Target, a pterin-binding domain-containing protein from Aquificaceae (possibly a single domain of it): MIEEKDLKEGKEFLILGYESENNPVVQKLKSMGLKEGKRVRILMKNGRVYLLKVDNTRIVIDKNLFQLLKKEVH

Starting antibody Fv: VH: EVQLQQSGAELVRAGSSVKMSCKASGYNFTGDLMNWVKQRPGQGLEWIGYILVGYSLAKYNEKFKGKTTLTVDKSSSTAYMQLRSLTSEDSAVYFCARDELNRKQPELDYWGQGTTLTVSS VL: DISMTQGTSSLSARLGDRVTISCRASQDISKEVNWYQQKPDGTVSLLIYYASNLHSGVPSRFSGSGSGTDYSLTISTLEQEDIATYFCQQSHYEPLTFGGGTKLEIK

Modelled complex:
């Protein structure tokens, strides 16, 4: 599990998968473009929400959803 | 129809502050971002920053941190930009511009008419 | 910061001419470039987004092309109303940055 506090605005990460594949919301996140193997850039964040860039698309997700992503930080 | 109506021209004294407005209509104001852009006379365009309206979350071009504050009033569909410690370098036309969140990349698809700021010594 | 260079600051052409305005980024921006028109009265409008897509309501005589670091805006048949300054702008990396503009005049 990658520590959330290590992921600042401007950082990129690779999606390795999800913490809970059984969760129905995971399929929704994947349909929005947040799939394994995608590189994601954090554009903005606060303690509640993240604005992310993936595949030239921007997505707002809350912290709880962000935490479902398994991440590899460079 | 999307419209961004900006407040009128300002003539202000150096060292003071000014707050200008951008009233949005014709779309879901809280669903998108509002950008601010500076244009000095006879010069190009500089991006000041943007605000994610639904969350009142602002991000600034490093050049404008400390100079500017971006806010919104969601109930009136109005975005605001405050400039502080004014100098002659702040004399410019300032634009608000909508950036639709669901686009592939930031694109400023509708612009306000601009607010002219003149800073006198 | 990614710099955007428009090599020509001013351009004169005749009505009906084909006009091309170029823009170069300091690094690969993966087609994340927009083009804006600023009329003499100061009004700014989006023309082209993501290198080549026409914004709603923009006349078909406008087109955009390019990839990597090199991009262009083309007006196939210049009209009087096209007197304006044209700006490119990259959205690949923050801060968002604009080219210096190309002022188009009719001779």
């Amino acid at each position: 599990m990658i520590e959330e506090k290590d992921l600042k605005e401007g950082k990129e990460f690779l999606i390795l998968g999800y913490e809970s594949e059984n969760n129905p919301v995971v399929q929704k996140l994947k349909s929005m473009g947040l799939k394994e193997g995608k590189r994601v850039r954090i554009l903005m964040k606060n303690g509640r929400v993240y604005l992310l860039k993936v595949d030239n698309t921007r997505i707002v997700i809350d912290k709880n959803l962000f935490q479902l992503l398994k991440k590899e930080v460079h | 129809e999307v419209q961004l109506q900006q407040s009128g021209a300002e003539l202000v004294r150096a060292g003071s502050s000014v707050k200008m407005s951008c009233k949005a209509s014709g779309y879901n104001f809280t669903g998108d971002l509002m950008n601010w852009v500076k244009q000095r006379p006879g010069q190009g365009l500089e991006w000041i920053g943007y605000i994610l309206v639904g969350y009142s979350l602002a991000k600034y071009n490093e050049k404008f941190k400390g100079k500017t504050t971006l806010t919104v009033d969601k109930s009136s569909s109005t975005a605001y930009m405050q400039l502080r410690s004014l100098t002659s370098e702040d004399s410019a036309v300032y634009f608000c511009a909508r950036d639709e969140l669901n686009r592939k990349q930031p694109e400023l698809d509708y612009w306000g008419q601009g607010t002219t700021l003149t800073v006198s010594s | 910061d990614i710099s955007m260079t428009q090599g020509t600051s001013s351009l004169s052409a005749r009505l009906g001419d084909r006009v091309t305005i170029s823009c170069r980024a300091s690094q690969d921006i993966s087609k994340e470039v927009n083009w804006y028109q600023q009329k003499p009265d100061g009004t700014v409008s989006l023309l082209i987004y993501y290198a080549s897509n026409l914004h709603s309501g923009v006349p078909s005589r406008f087109s955009g092309s390019g990839s990597g670091t090199d991009y262009s805006l083309t007006i196939s048949t210049l009209e009087q109303e096209d007197i304006a300054t044209y700006f490119c702008q990259q959205s690949h990396y923050e801060p968002l940055t604009f080219g210096g503009g190309t002022k188009l005049e009719i001779k």

The site lies mainly on target strands and loops, where hydrophobic Met44, Val49, Leu51 and Val60 sit alongside basic Arg41, Lys53 and Arg58 and polar Asn56. Numbering is sequential along each chain; antibody residues are marked VH or VL, and all others belong to the target. All structures and effects described here are unverified predictions from a structural model. Each variant is compared with the reference, the best design so far.

## Variant 1: VH 33

This variant has histidine in place of VH Leu33, which grazes target Met44, Leu51 and Arg58. Placed in the reference, the mutation shifts predicted binding very unfavorably. No reliable complex emerges, perhaps because a rigid, polar ring fits poorly beside these largely hydrophobic neighbors.

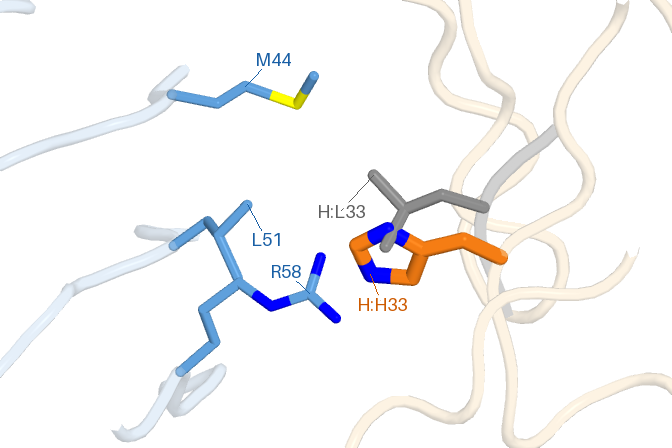
Histidine in place of VH Leu33 near Met44, Leu51 and Arg58, with the old side chain gray, the new one orange and target residues blue. Only one of the repeated predictions is pictured each time, with dashes for its possible hydrogen bonds; the discussion ignores those that don't recur across predictions.

## Variant 2: VH 50 and 99

Arginine in place of VH Tyr50, which rests on Met44, accompanies proline in place of VH Asp99, which forms a salt bridge with Arg58. Predicted binding is reduced. The arginine still meets Met44, but the proline makes no lasting contact. Losing the bridge and adding positive charge near a basic surface could both contribute.

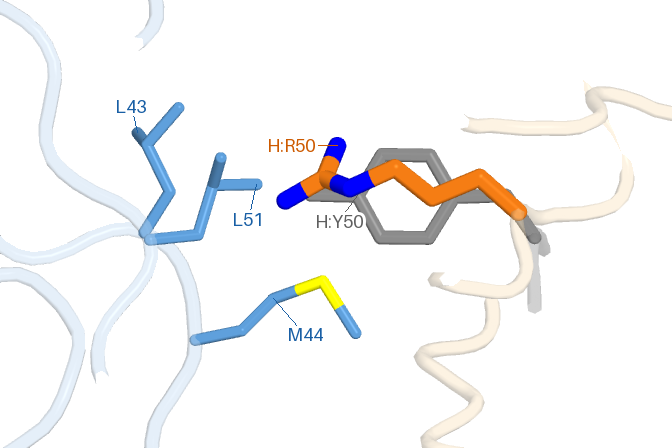
Arginine in place of VH Tyr50, with target Leu43, Met44 and Leu51.

## Variant 3: VH 59 and VL 32

The mutations are histidine in place of VH Lys59 and leucine in place of VL Glu32. The lysine hydrogen-bonds to the Leu43 backbone and touches Met44; the glutamate pairs with Lys53 and touches Asn56. The predicted effect is that binding gets weaker. Both replacements keep the packing but lose the polar interaction, and either could be responsible.

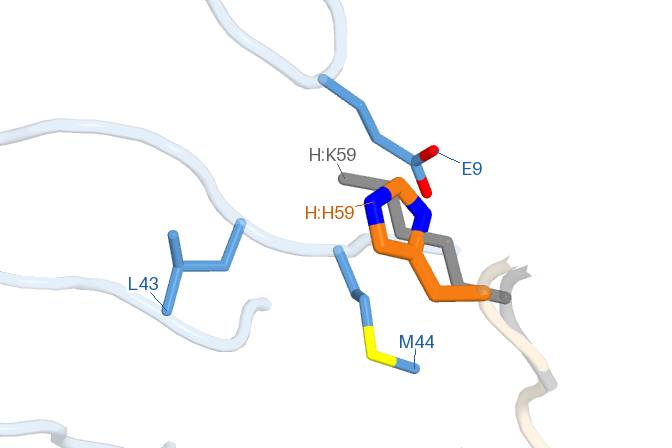
Histidine in place of VH Lys59, with target Glu9, Leu43 and Met44.

## Variant 4: VL 32

Glutamine in place of VL Glu32 alters the same partner of Lys53 and Asn56. It leaves predicted binding about where it was. The amide hydrogen-bonds to Lys53 and still lies against Asn56, suggesting that a neutral acceptor can substitute for the charge.

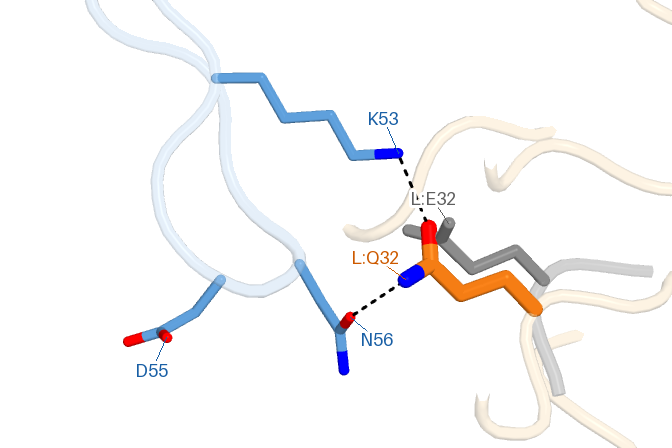
Glutamine in place of VL Glu32, with target Lys53, Asp55 and Asn56.

## Variant 5: VH 33 and 104

Valine in place of VH Leu33, at the edge of Met44, Leu51 and Arg58, joins glutamine in place of VH Lys104, which touches Asn56 and bonds backbone to backbone with Thr57. Predicted binding is essentially unchanged. Valine only brushes Arg58, while glutamine keeps the Asn56 contact without the Thr57 bond. A small aliphatic residue apparently suffices at VH 33.

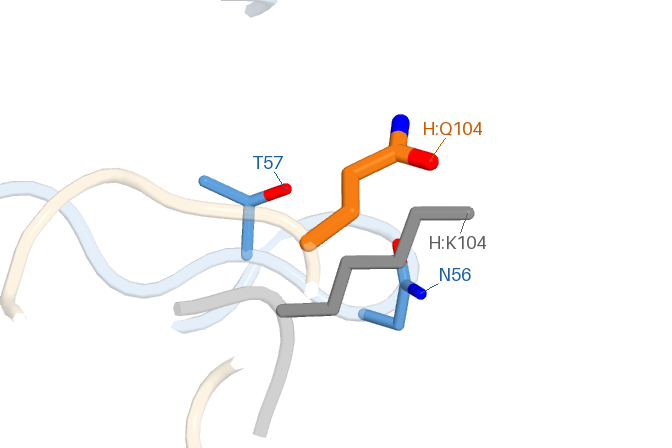
Glutamine in place of VH Lys104, with target Asn56 and Thr57.

## Variant 6: VL 92

This variant has serine in place of VL His92, whose backbone hydrogen-bonds to Arg41 and Lys53. Binding is expected to be neither stronger nor weaker. The bonds persist, presumably because the main chain needs no ring to make them.

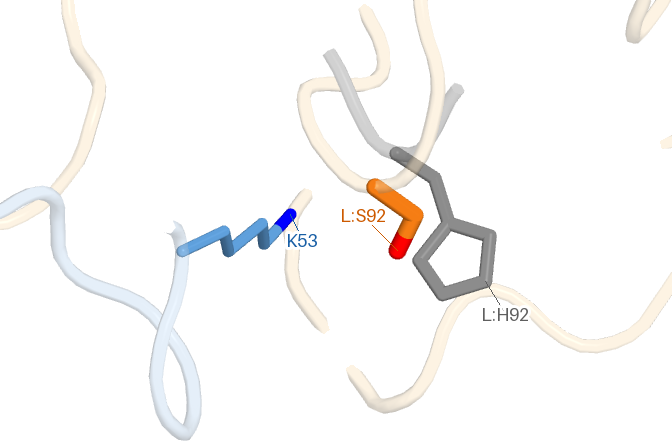
Serine in place of VL His92, with target Lys53.

## Variant 7: VH 57, 59 and 105

Lysine in place of VH Leu57 comes with tryptophan in place of VH Lys59 and glutamate in place of VH Gln105. The original residues respectively cover Met44, Lys45 and Asn46, engage Leu43 and Met44, and skim Asn56 and Arg58. Together, the mutations shift predicted binding unfavorably. The new lysine bridges to Glu9 and bonds to the Lys45 backbone but leaves Asn46, tryptophan keeps only Met44, and glutamate meets Asn56. The new polar contacts may not repay the cost of shedding water from charged groups.

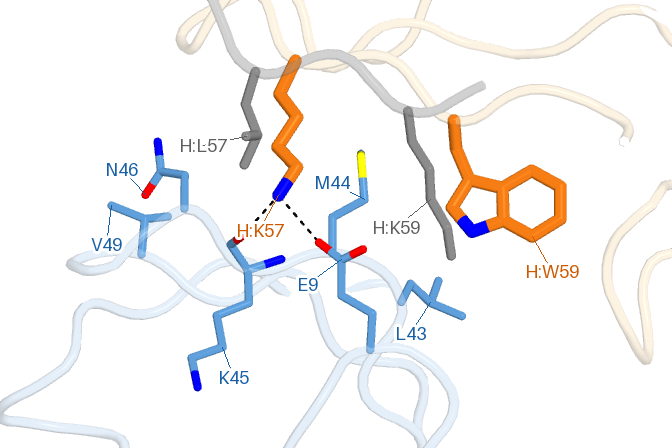
Lysine in place of VH Leu57 and tryptophan in place of VH Lys59, with target Glu9, Leu43, Met44, Lys45 and Asn46.

## Variant 8: VH 59

Tryptophan in place of VH Lys59, the neighbor of Leu43 and Met44, now appears alone. Predicted binding is about the same. The ring lies on Met44 without the Leu43 bond, which therefore seems dispensable. The preceding loss more likely involves the other mutations or their combination.

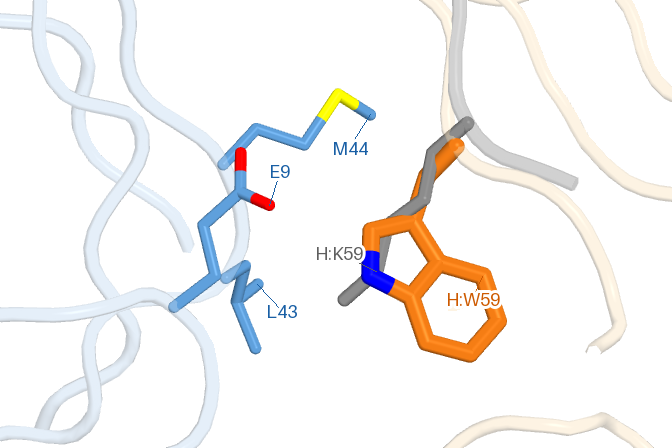
Tryptophan in place of VH Lys59, with target Glu9, Leu43 and Met44.

## Variant 9: VH 103

Isoleucine in place of VH Arg103 changes a residue only loosely touching Asn56, Thr57 and Arg58. Binding is predicted to get stronger, and this variant becomes the reference. Isoleucine is just as peripheral. VH Asn102 gains a backbone bond with Arg58, but so it does in some losing variants, and the contacts do not explain the gain. Removing positive charge near Arg58 may help.

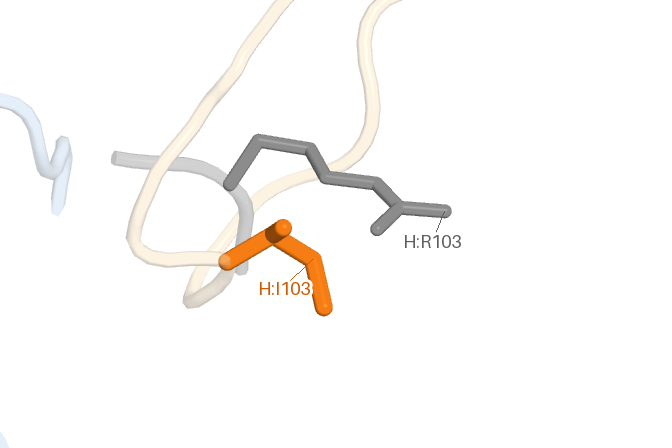
Isoleucine in place of VH Arg103, with the old binder laid onto the new pose and no target residue close enough to draw.

## Variant 10: VH 57, VH 104 and VL 93

This variant combines isoleucine in place of VH Leu57, leucine in place of VH Lys104 and arginine in place of VL Tyr93. The originals respectively contact Met44 and Asn46, graze Asn56 and Thr57, and rest on Arg41. The combination shifts predicted binding unfavorably. The VH contacts change little, while the arginine pairs with Glu12 but also approaches Arg41. That repulsion is a plausible, though unisolated, cause.

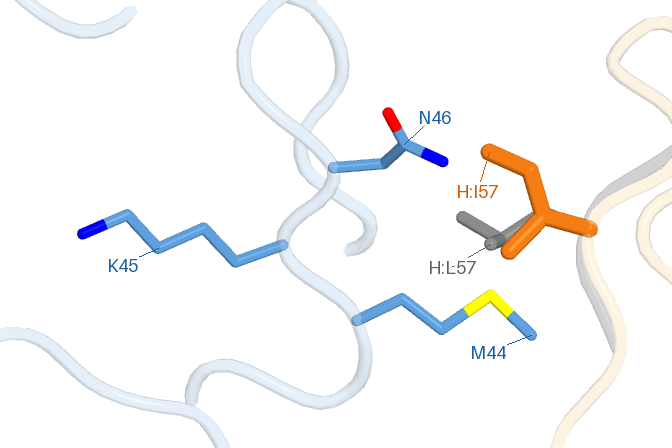
Isoleucine in place of VH Leu57, with target Met44, Lys45 and Asn46.

## Variant 11: VH 102, VH 107 and VL 92

Tyrosine in place of VH Asn102 accompanies arginine in place of VH Glu107 and aspartate in place of VL His92. The asparagine touches Met32 and the Arg58 backbone, the glutamate has no stable partner, and the histidine backbone bonds to Arg41. Predicted binding is improved, and all three mutations enter the reference. Tyrosine settles on Ile59, aspartate forms a salt bridge with Lys53, and arginine makes no lasting contact. Hydrophobic packing and charge pairing may both help.

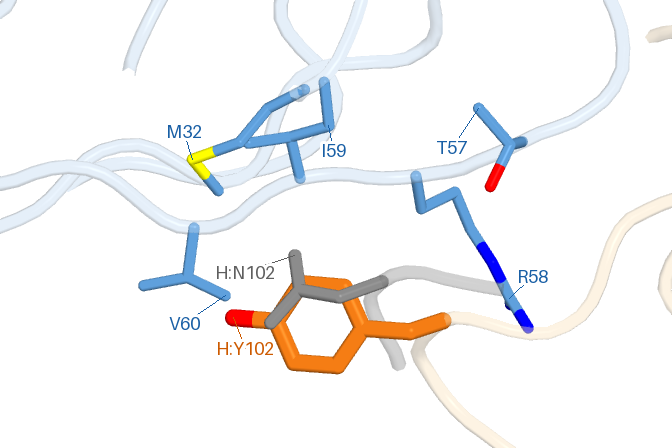
Tyrosine in place of VH Asn102, with target Met32, Thr57, Arg58, Ile59 and Val60.

## Variant 12: VL 94

The mutation is arginine in place of VL Glu94, which just reaches Leu43. Binding is expected to weaken. Arginine takes over the bond to the Leu43 backbone from VH Lys59, which pairs with Glu9 instead. The charge reversal may be costly beside this largely basic site.

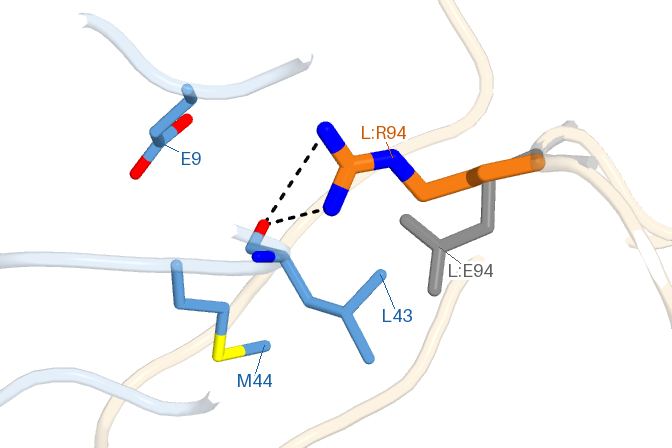
Arginine in place of VL Glu94, with target Glu9, Leu43 and Met44.

## Variant 13: VH 57 and 105

Methionine in place of VH Leu57, which contacts Met44 and Asn46, joins glycine in place of VH Gln105, which packs against Asn56 and bonds to its backbone. The pair shifts predicted binding favorably and is carried forward. Methionine additionally reaches Lys45 and Val49, glycine keeps the backbone bond, and VH Tyr102 gains bonds to the Arg58 and Val60 backbones. An unbranched side chain may fit better, or glycine may let the loop settle.

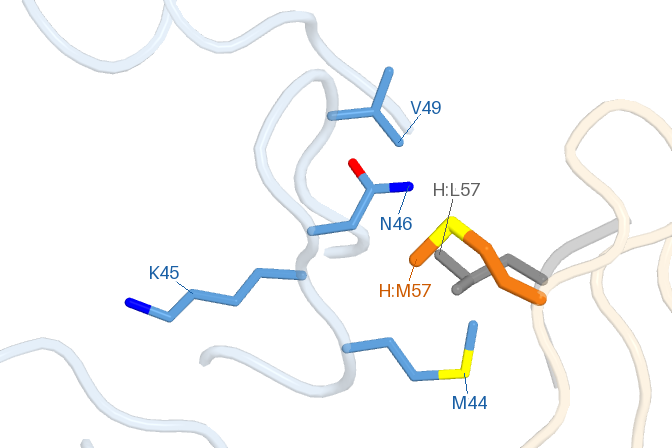
Methionine in place of VH Leu57, with target Met44, Lys45, Asn46 and Val49.

## Variant 14: VH 102

This variant has phenylalanine in place of VH Tyr102, which lies on Met32 and Ile59 and bonds to the Arg58 and Val60 backbones. Predicted binding is essentially unchanged. Phenylalanine trades the Val60 bond for packing and keeps its other contacts, so the ring seems to matter more than the hydroxyl.

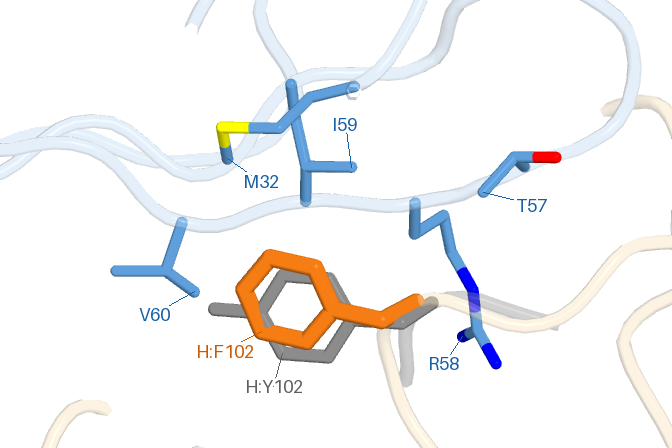
Phenylalanine in place of VH Tyr102, with target Met32, Thr57, Arg58, Ile59 and Val60.

## Variant 15: VH 52 and 105

Arginine in place of VH Leu52, which sits against Met44 and Val60, comes with alanine in place of VH Gly105, a backbone partner of Asn56. The predicted effect is that binding gets much weaker. The model finds no dependable pose. Burying a charge against hydrophobic residues is the likelier cause, although alanine could also strain the loop.

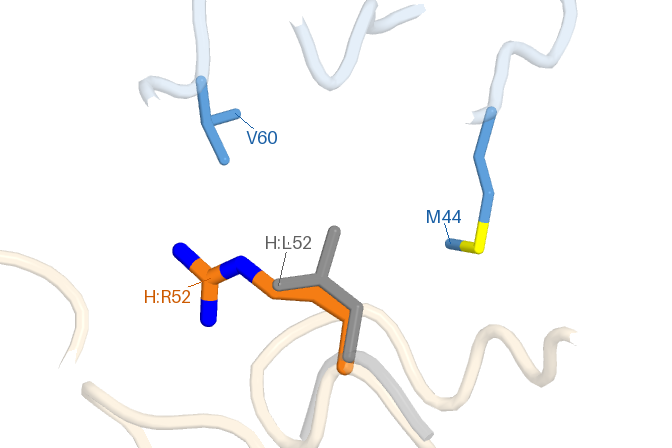
Arginine in place of VH Leu52 near target Met44 and Val60, with the variant laid onto the earlier design's pose.

## Variant 16: VH 55 and VL 91

The mutations are phenylalanine in place of VH Tyr55, which covers Val49 and Val60, and threonine in place of VL Ser91, whose backbone bonds to Lys53. They leave predicted binding roughly where it was. These contacts all persist, as expected if they rely on the ring and the main chain.

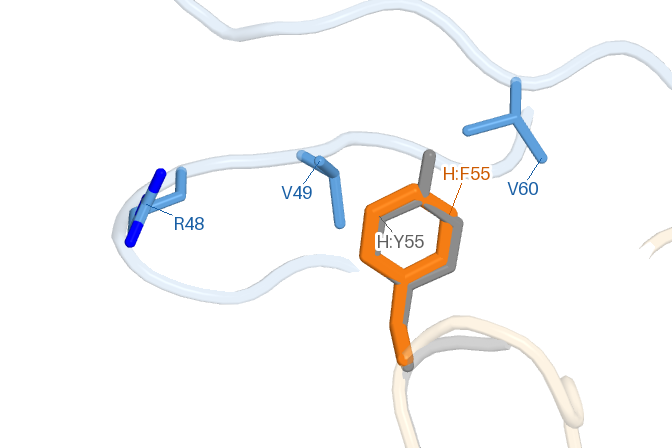
Phenylalanine in place of VH Tyr55, with target Arg48, Val49 and Val60.

## Variant 17: VH 99, VH 101 and VL 50

Serine in place of VH Asp99 joins arginine in place of VH Leu101 and methionine in place of VL Tyr50. The aspartate pairs with Arg58, the leucine packs against it, and the tyrosine touches and hydrogen-bonds to Asn56. Predicted binding is greatly reduced. Serine offers Arg58 only a hydrogen bond, arginine lies on Val60, methionine loses the Asn56 bond, and VH Tyr102 loses its bonds to Arg58 and Val60. A more positive environment around Arg58 probably contributes.

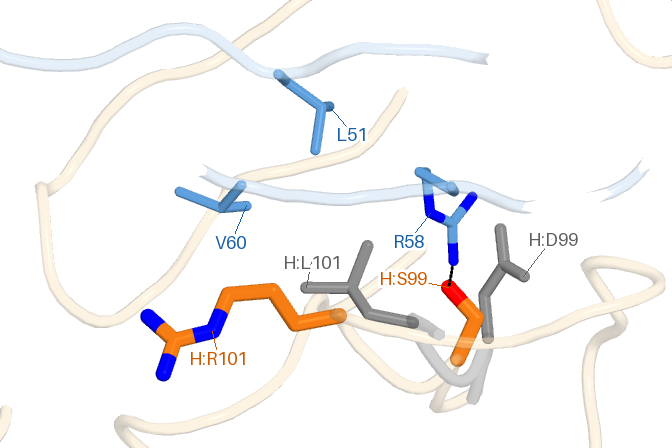
Arginine in place of VH Leu101 and serine in place of VH Asp99, with target Leu51, Arg58 and Val60.

## Final design

Variant 13 is the best overall, with a confidently modelled interface and far better predicted binding than the start. It carries VH Met57, Tyr102, Ile103, Gly105 and Arg107, together with VL Asp92.

Final sequence: VH: EVQLQQSGAELVRAGSSVKMSCKASGYNFTGDLMNWVKQRPGQGLEWIGYILVGYSMAKYNEKFKGKTTLTVDKSSSTAYMQLRSLTSEDSAVYFCARDELYIKGPRLDYWGQGTTLTVSS VL: DISMTQGTSSLSARLGDRVTISCRASQDISKEVNWYQQKPDGTVSLLIYYASNLHSGVPSRFSGSGSGTDYSLTISTLEQEDIATYFCQQSDYEPLTFGGGTKLEIK

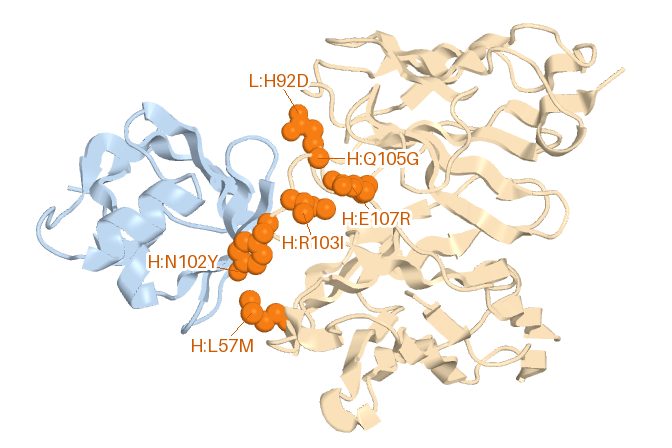
The final complex, with the target pale blue, the binder pale orange and side chains that differ from the start as orange spheres.

The predictions favor hydrophobic cover for target Met44, Val49, Leu51 and Val60, supplied by VH Tyr50, Leu52, an aromatic ring at VH 55 and flexible Met57, with an aliphatic residue at VH 33. An aromatic VH 102 suits Met32 and Ile59, while this loop, with Ile103 and Gly105, bonds to the target backbone at Asn56 and Arg58.

The basic residues appear to prefer acidic or hydrogen-bonding partners: VH Asp99 for Arg58, VL Asp92 and either glutamate or glutamine at VL 32 for Lys53, and VL Tyr93 for Arg41. VL Tyr50 provides a polar partner for Asn56.

The predictions disfavor histidine at VH 33 and arginine at VL 94. On evidence from combined mutations only, they also argue against removing VH Asp99 or introducing positive charge at VH 50, 52, 57 or 101 or at VL 93, even where it forms a new salt bridge.